Substitutions in a minibinder against odorant-binding protein 2

The target was odorant-binding protein 2 from Microgastrinae: MKSIIFLGVLLTVLISNKAEAKSVQKRECPFKKPFEANAPKCMDKISEENMGRMMQGNMDNDEIRCFVGCVFENAGFVKDNKVQMDKVREAVDNFVDDYKYSKEVGDQVYGVVSDCAPQAEKGANNCEVSSNLLICFKTNNKFT

The starting design was a 63-residue minibinder: PSAKEQLISLMHDMLFNGMPSDPEMLRLMLEIIKATEDGDYETAGRLEVELEAAKAEAERAAQ

Structure prediction before any mutation:
Amino acid sequence: MKSIIFLGVLLTVLISNKAEAKSVQKRECPFKKPFEANAPKCMDKISEENMGRMMQGNMDNDEIRCFVGCVFENAGFVKDNKVQMDKVREAVDNFVDDYKYSKEVGDQVYGVVSDCAPQAEKGANNCEVSSNLLICFKTNNKFT
Amino acid sequence: PSAKEQLISLMHDMLFNGMPSDPEMLRLMLEIIKATEDGDYETAGRLEVELEAAKAEAERAAQ
Repeated sequence: MKSIIFLGVLLTVLISNKAEAKSVQKRECPFKKPFEANAPKCMDKISEENMGRMMQGNMDNDEIRCFVGCVFENAGFVKDNKVQMDKVREAVDNFVDDYKYSKEVGDQVYGVVSDCAPQAEKGANNCEVSSNLLICFKTNNKFT
Repeated sequence: PSAKEQLISLMHDMLFNGMPSDPEMLRLMLEIIKATEDGDYETAGRLEVELEAAKAEAERAAQ
């Protein structure tokens, strides 16, 4: 009896350790391809030190915010402190086609960006507008 | 994919999904990019082997 209980406890610990290794569930998003296409153009906008901070989740640095701003500006999503909803629609439509989502899912994802845009546009410059939009979209997209 | 392409994919994952990066893999990717820009392809090649080993270990730990 004591040896059986010990083996049961050990197995439970091993199973729990495997569960601890689970990754955060990755959401598909319409910004992935535009980000990958435009980020190389913006790599000189961010130091190695601040890239490291960004990769640990820090968004409170102006250089990091302006890296995001550079990518979104080059993708056409932000211009003159305004979110470009026509460019967002194009990106969402391409994304829906690429991933075989329904039109309804596409409209829901577009709707998240549309709902985020007014508060994002409270930013003082394209760096702030772009990073505000990214944070709001990340927080509110539950559809993909 | 190149180390630069891998780094850009990880940037997207962190920014849009909150998926943190392993600091050692990040360091390796940055060192590979620098060695490649410097034309030090022997160093870049050695570090690429190191990066692939780190990725394989991280993948097994996630299973």

All structures and binding outcomes described here were predicted by computation, not measured.

Round 1. K was changed to L at position 4, in the binder's first helix, where the lysine had only grazed target P40 and M43. Relative to the starting design, the substitution was predicted to be neutral for binding. The leucine settled against target M43, while binder H12 lost contact with target C29. A little more nonpolar contact here seemed to offer no net gain, and the starting sequence remained the working design.

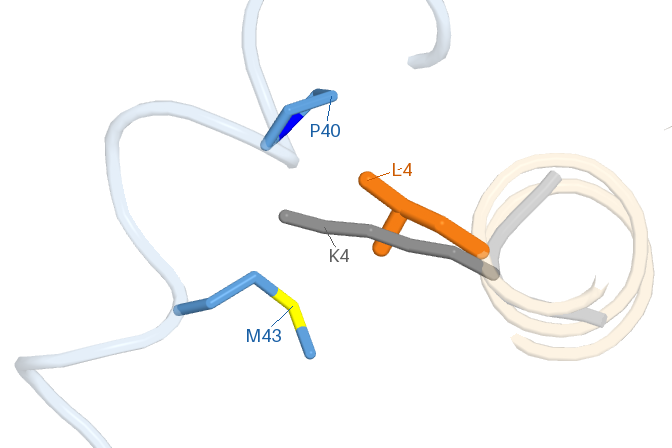
K to L at position 4 beside target P40 and M43, with the old side chain gray, the new one orange and target residues blue. The close-ups each come from a single predicted structure, whose polar contacts are dashed; a bond that most other predictions lack is treated as absent in the text.

Round 2. L was changed to A at position 10, a first-helix site in marginal contact with target M55. For this variant, the predicted affinity improved, and A10 was carried forward. The alanine met M55 just as lightly, and binder S21 lost a backbone hydrogen bond to target Q56, so the contacts did not explain the gain.

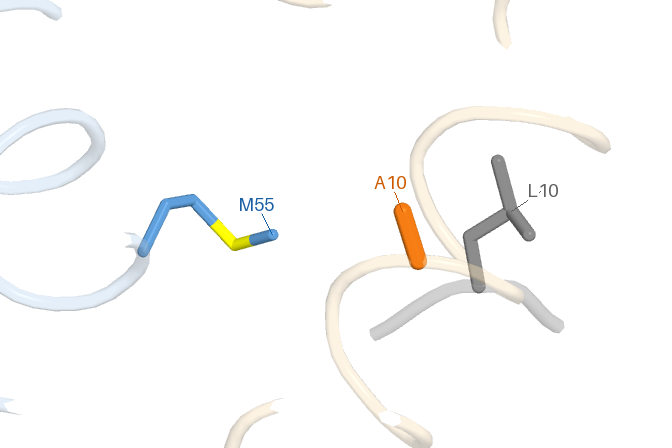
L to A at position 10, with target M55.

Round 3. The first helix received three substitutions: M to V at position 11, F to Y at position 16 and N to D at position 17. M11 had nestled among target F35, M43, M51, M54, M55 and F67, and F16 among target C29, F31, F35, F72 and L134. N17 had touched target K26 and hydrogen-bonded to the backbone of target R27. Placed in the working design, the set shifted predicted binding very unfavorably and was dropped. No reliable bound arrangement emerged. A short valine might have underfilled one hydrophobic patch and a tyrosine hydroxyl disturbed the other, but no substitution was isolated.

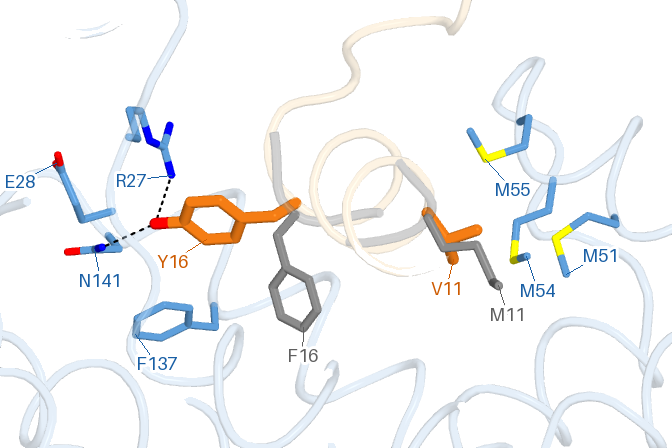
F to Y at position 16 and M to V at position 11, with target residues including M51, M54, M55 and F137.

Round 4. This round concerned E to F at position 59, in the third helix, where the glutamate had no lasting contact with the target. It did not appreciably change predicted binding and was not kept. The phenylalanine found no steady partner either, which probably left its ring with nothing to contribute.

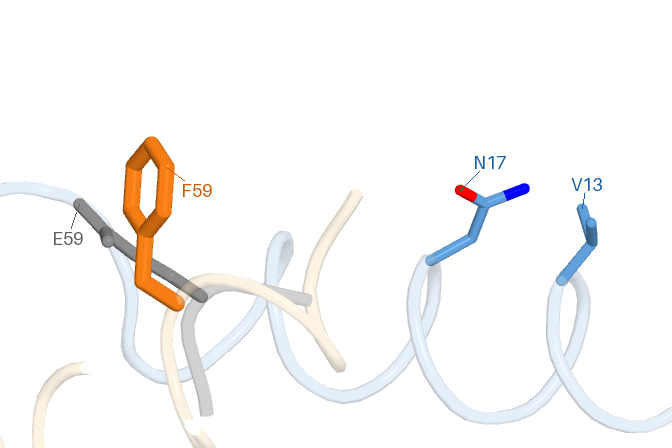
E to F at position 59, with target V13 and N17.

Round 5. L was changed to F at position 26, in the second helix, where the leucine had rested on target M55. The variant was predicted to bind the target better and became the working design. The ring covered target M51, G52 and M55, and binder S21 now lay against M55, with backbone hydrogen bonds to target M55 and Q56. Glycine leaves a shallow hollow on a helix, and a flat ring plausibly suited this one, bordered as it was by polarizable methionines.

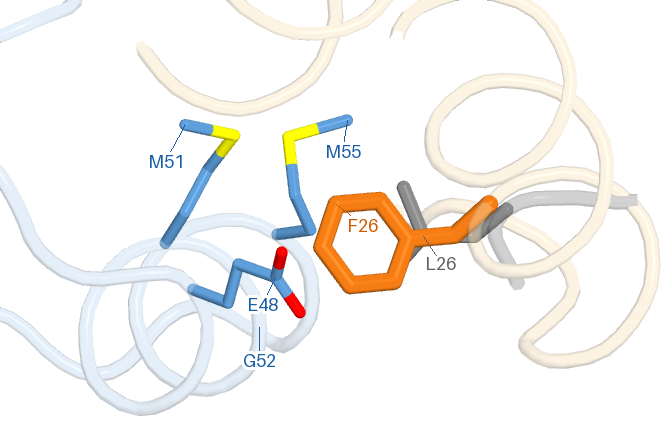
L to F at position 26, with target E48, M51, G52 and M55.

Round 6. The substitutions were F to W at position 16, N to G at position 17 and M to E at loop position 19. F16 had occupied its hydrophobic pocket, N17 had touched target K26 and R27, and M19 had leaned on K26. In the prediction, this variant was a far worse binder than the working design, and it was discarded. Tryptophan kept the pocket contacts and added target F137, but G17 lost the hydrogen bond to R27, E19 held no steady contact, and binder D13 moved its salt bridge from target K26 to K32. Crowding by the larger ring or loosening of the helix by glycine could have contributed.

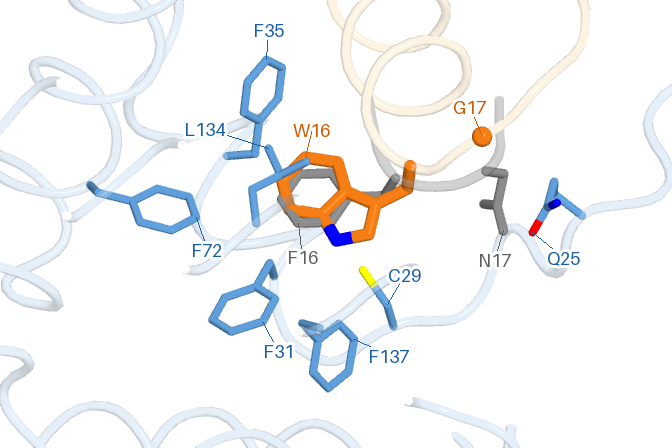
F to W at position 16 and N to G at position 17, with target residues including F31, F35, F72 and F137.

Round 7. N to L at position 17 was paired with S to L at loop position 21. The asparagine had touched target K26 and hydrogen-bonded to the R27 backbone, while the serine had engaged target M55 and Q56. The pair was likely, by computation, to be beneficial for binding, and both were adopted. L17 lay against R27, and L21 preserved the backbone hydrogen bonds, which did not require a serine side chain. Binder contacts with K26 lapsed, but target K32 gained a hydrogen bond from binder S9 and a salt bridge from binder D13. Those polar links may have helped, though neither leucine could be credited alone.

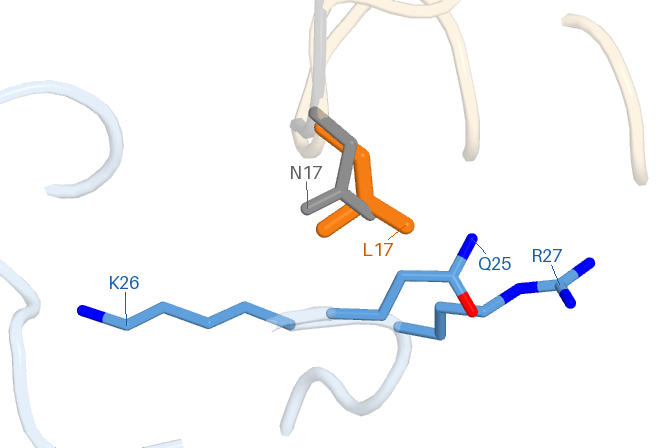
N to L at position 17, with target Q25, K26 and R27.

Round 8. L to N at position 17 came with M to K at position 19 and M to V at second-helix position 25. L17 had rested on target R27, and neither methionine had a persistent target contact. The modelled affinity improved, and all three entered the working design. The restored asparagine only brushed target K138 and T144, and K19 and V25 had no steady partners, but binder F16 now reached target F137. The benefit may therefore have been indirect, through the seating of that ring.

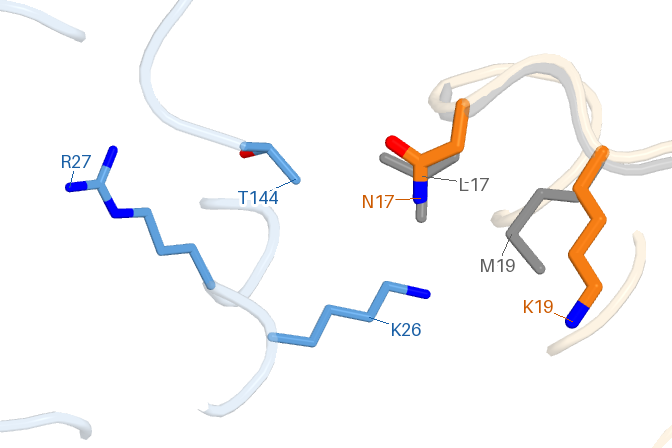
L to N at position 17 and M to K at position 19, with target K26, R27 and T144.

Round 9. K to I at position 4 accompanied F to S at position 26. K4 had skimmed target P40, whereas F26 had covered target M51, G52 and M55. In the working design, the pair shifted predicted binding sharply for the worse and was rejected. I4 made no lasting contact, and S26 scarcely reached M55. Since position 4 had tolerated leucine, the likelier cause was the small polar serine leaving a nonpolar patch uncovered.

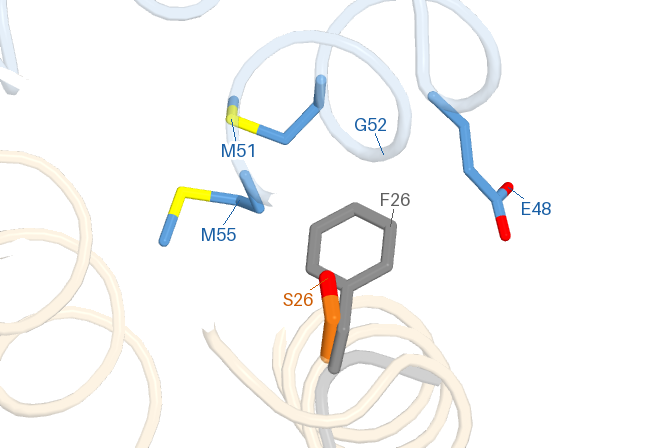
F to S at position 26, with target E48, M51, G52 and M55.

Round 10. Next came F to E at position 16 and K to I at second-helix position 34. F16 had filled its largely aromatic pocket, and K34 had formed a salt bridge with target E48. Together they hurt predicted binding and were not retained. E16 kept only target C29 and F137, and I34 could not sustain the salt bridge. A carboxylate is costly to bury among phenylalanines, which probably mattered, although the two effects were not separated.

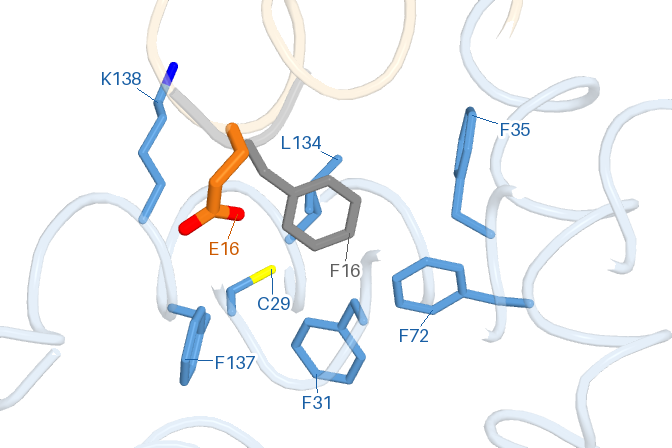
F to E at position 16, with target C29, F31, F35, F72, L134, F137 and K138.

Round 11. The substitutions were D to W at position 13, L to Q at position 15 and G to N at loop position 18. L15, on the first helix, had sat among target F35, M54, M59, V68 and L134, while D13 and G18 had grazed target K32 and K138, respectively. The variant was computed to bind far worse and was set aside. Q15 kept only M54 and L134 from that cluster, and W13 found no stable partner. Both Q15, through a backbone bond, and N18 hydrogen-bonded to K138, but this apparently could not repay the lost hydrophobic burial.

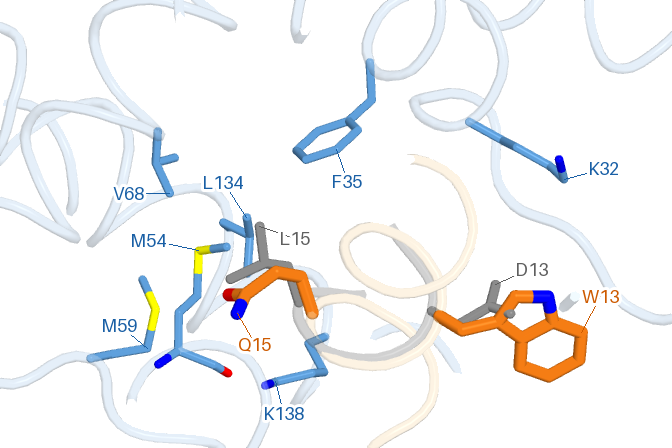
L to Q at position 15 and D to W at position 13, with target K32, F35, M54, M59, V68, L134 and K138.

Round 12. K to L at position 4 was combined with I to F at position 8 and F to M at position 26. K4 had brushed target P40, I8 had fitted against target F35, E36, A39, P40 and M43, and F26 had spanned the patch around target G52. The variant was a worse predicted binder than the working design, which stood. L4 had no steady contact, F8 lost F35 and E36, and M26 kept its predecessor's partners, though binder K34 lost its salt bridge. The ring may have fitted position 8 poorly, but a cost from methionine could not be excluded.

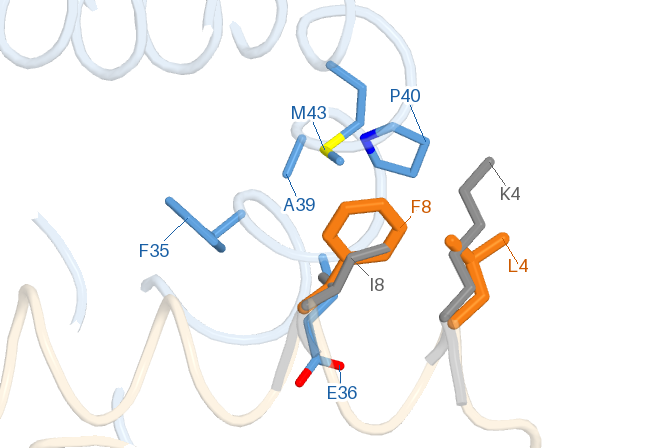
I to F at position 8 and K to L at position 4, with target F35, E36, A39, P40 and M43.

Round 13. L to E at position 15 was joined by two loop substitutions, P to L at position 20 and L to Q at position 21. L15 had occupied its hydrophobic cluster, P20 had lightly met target M55 and Q56, and L21 had made backbone hydrogen bonds with both. The set was predicted to be strongly detrimental to binding and was dropped. The complex could not be modelled with confidence, leaving the new contacts unknown. A charge at position 15 was a plausible cause, consistent with the glutamine variant.

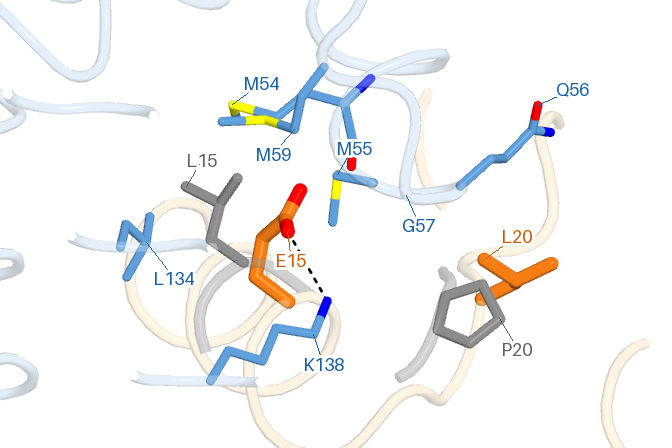
L to E at position 15 and P to L at position 20, with target residues including M54, M55, Q56, M59 and L134.

Round 14. The substitutions were S to K at position 9, F to L at position 26 and T to S at third-helix position 43. S9 had hydrogen-bonded to target K32, F26 had covered target M51, G52 and M55, and T43 had no regular partner. Predicted affinity held roughly steady, and the working design was unchanged. K9 lost the hydrogen bond, L26 kept M51 and M55, S43 stayed unengaged, and binder K34 lost its salt bridge. These polar links thus seemed dispensable. The contacts did not clearly explain why leucine sufficed here after trailing phenylalanine in round 5, though it now reached M51.

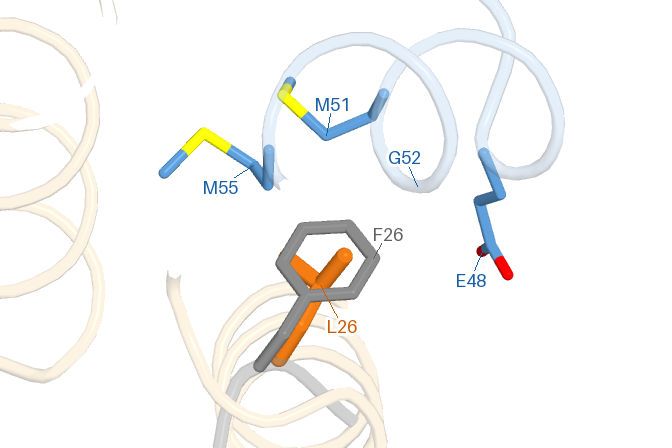
F to L at position 26, with target E48, M51, G52 and M55.

Round 15. A was changed to G at position 10, where the alanine had barely met target M55. Placed in the working design, glycine left predicted binding about where it was, and alanine stayed. The faint M55 contact persisted, and binder L7 regained target M51. The methyl group apparently added little to the interface.

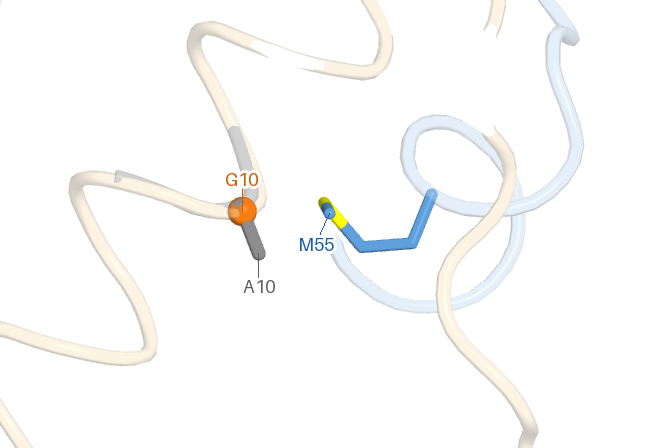
A to G at position 10, with target M55.

Round 16. This round concerned F to I at position 26, where the ring had lain across target M51, G52 and M55. The substitution hurt predicted binding and was not kept. Isoleucine reached only M55, and binder K34 lost its salt bridge to target E48, although binder L7 picked up M51. Branching close to the backbone probably kept isoleucine from spanning the patch.

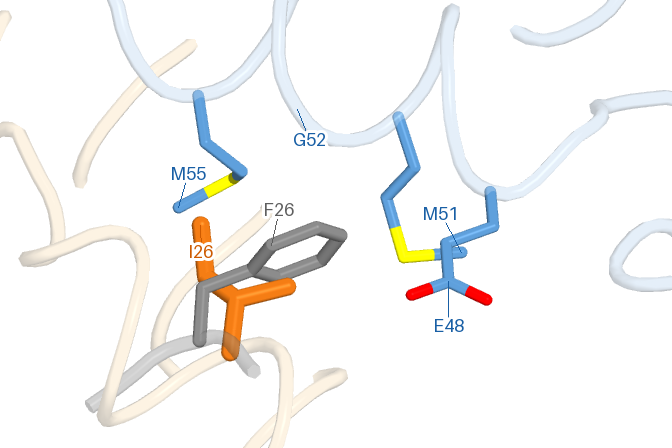
F to I at position 26, with target E48, M51, G52 and M55.

The best design overall was the working design from round 8: PSAKEQLISAMHDMLFNGKPLDPEVFRLMLEIIKATEDGDYETAGRLEVELEAAKAEAERAAQ

It differed from the start by A10, K19, L21, V25 and F26, and was predicted to bind far better, with a confidently modelled interface.

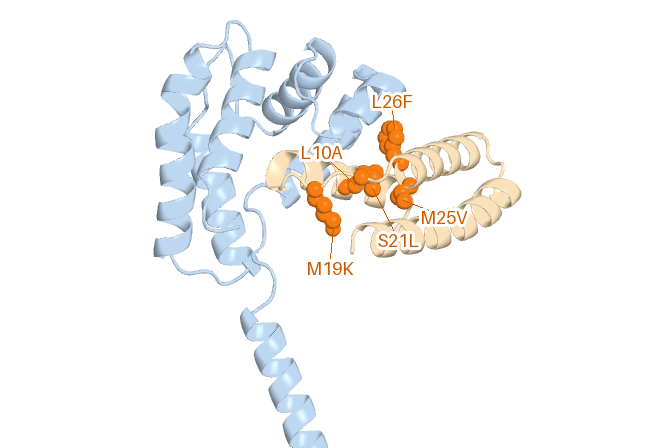
The final complex, with the target pale blue, the binder pale orange and side chains that differ from the start as orange spheres.

The predictions favored a binder whose first helix presented a hydrophobic face to the target's methionines and phenylalanines. Binder I8, M11, L15 and F16 carried that face around target F35, supported by binder H12 and M14. The favored designs had a compact aliphatic residue at position 8, a long flexible one at 11, leucine at 15 and a plain phenyl ring at 16, although alternatives were tested only in combinations. Beyond that helix, position 21 held target M55 and Q56 through backbone hydrogen bonds, and position 26 called for a nonpolar side chain broad enough to span target M51 and M55, with phenylalanine the best supported choice. Position 10 could stay small, and the polar links from binder S9 and K34 appeared secondary. The predictions argued against polar or charged residues at 15 and 16, larger rings at 16, a ring at 8, a shortened side chain at 11, and serine or isoleucine at 26.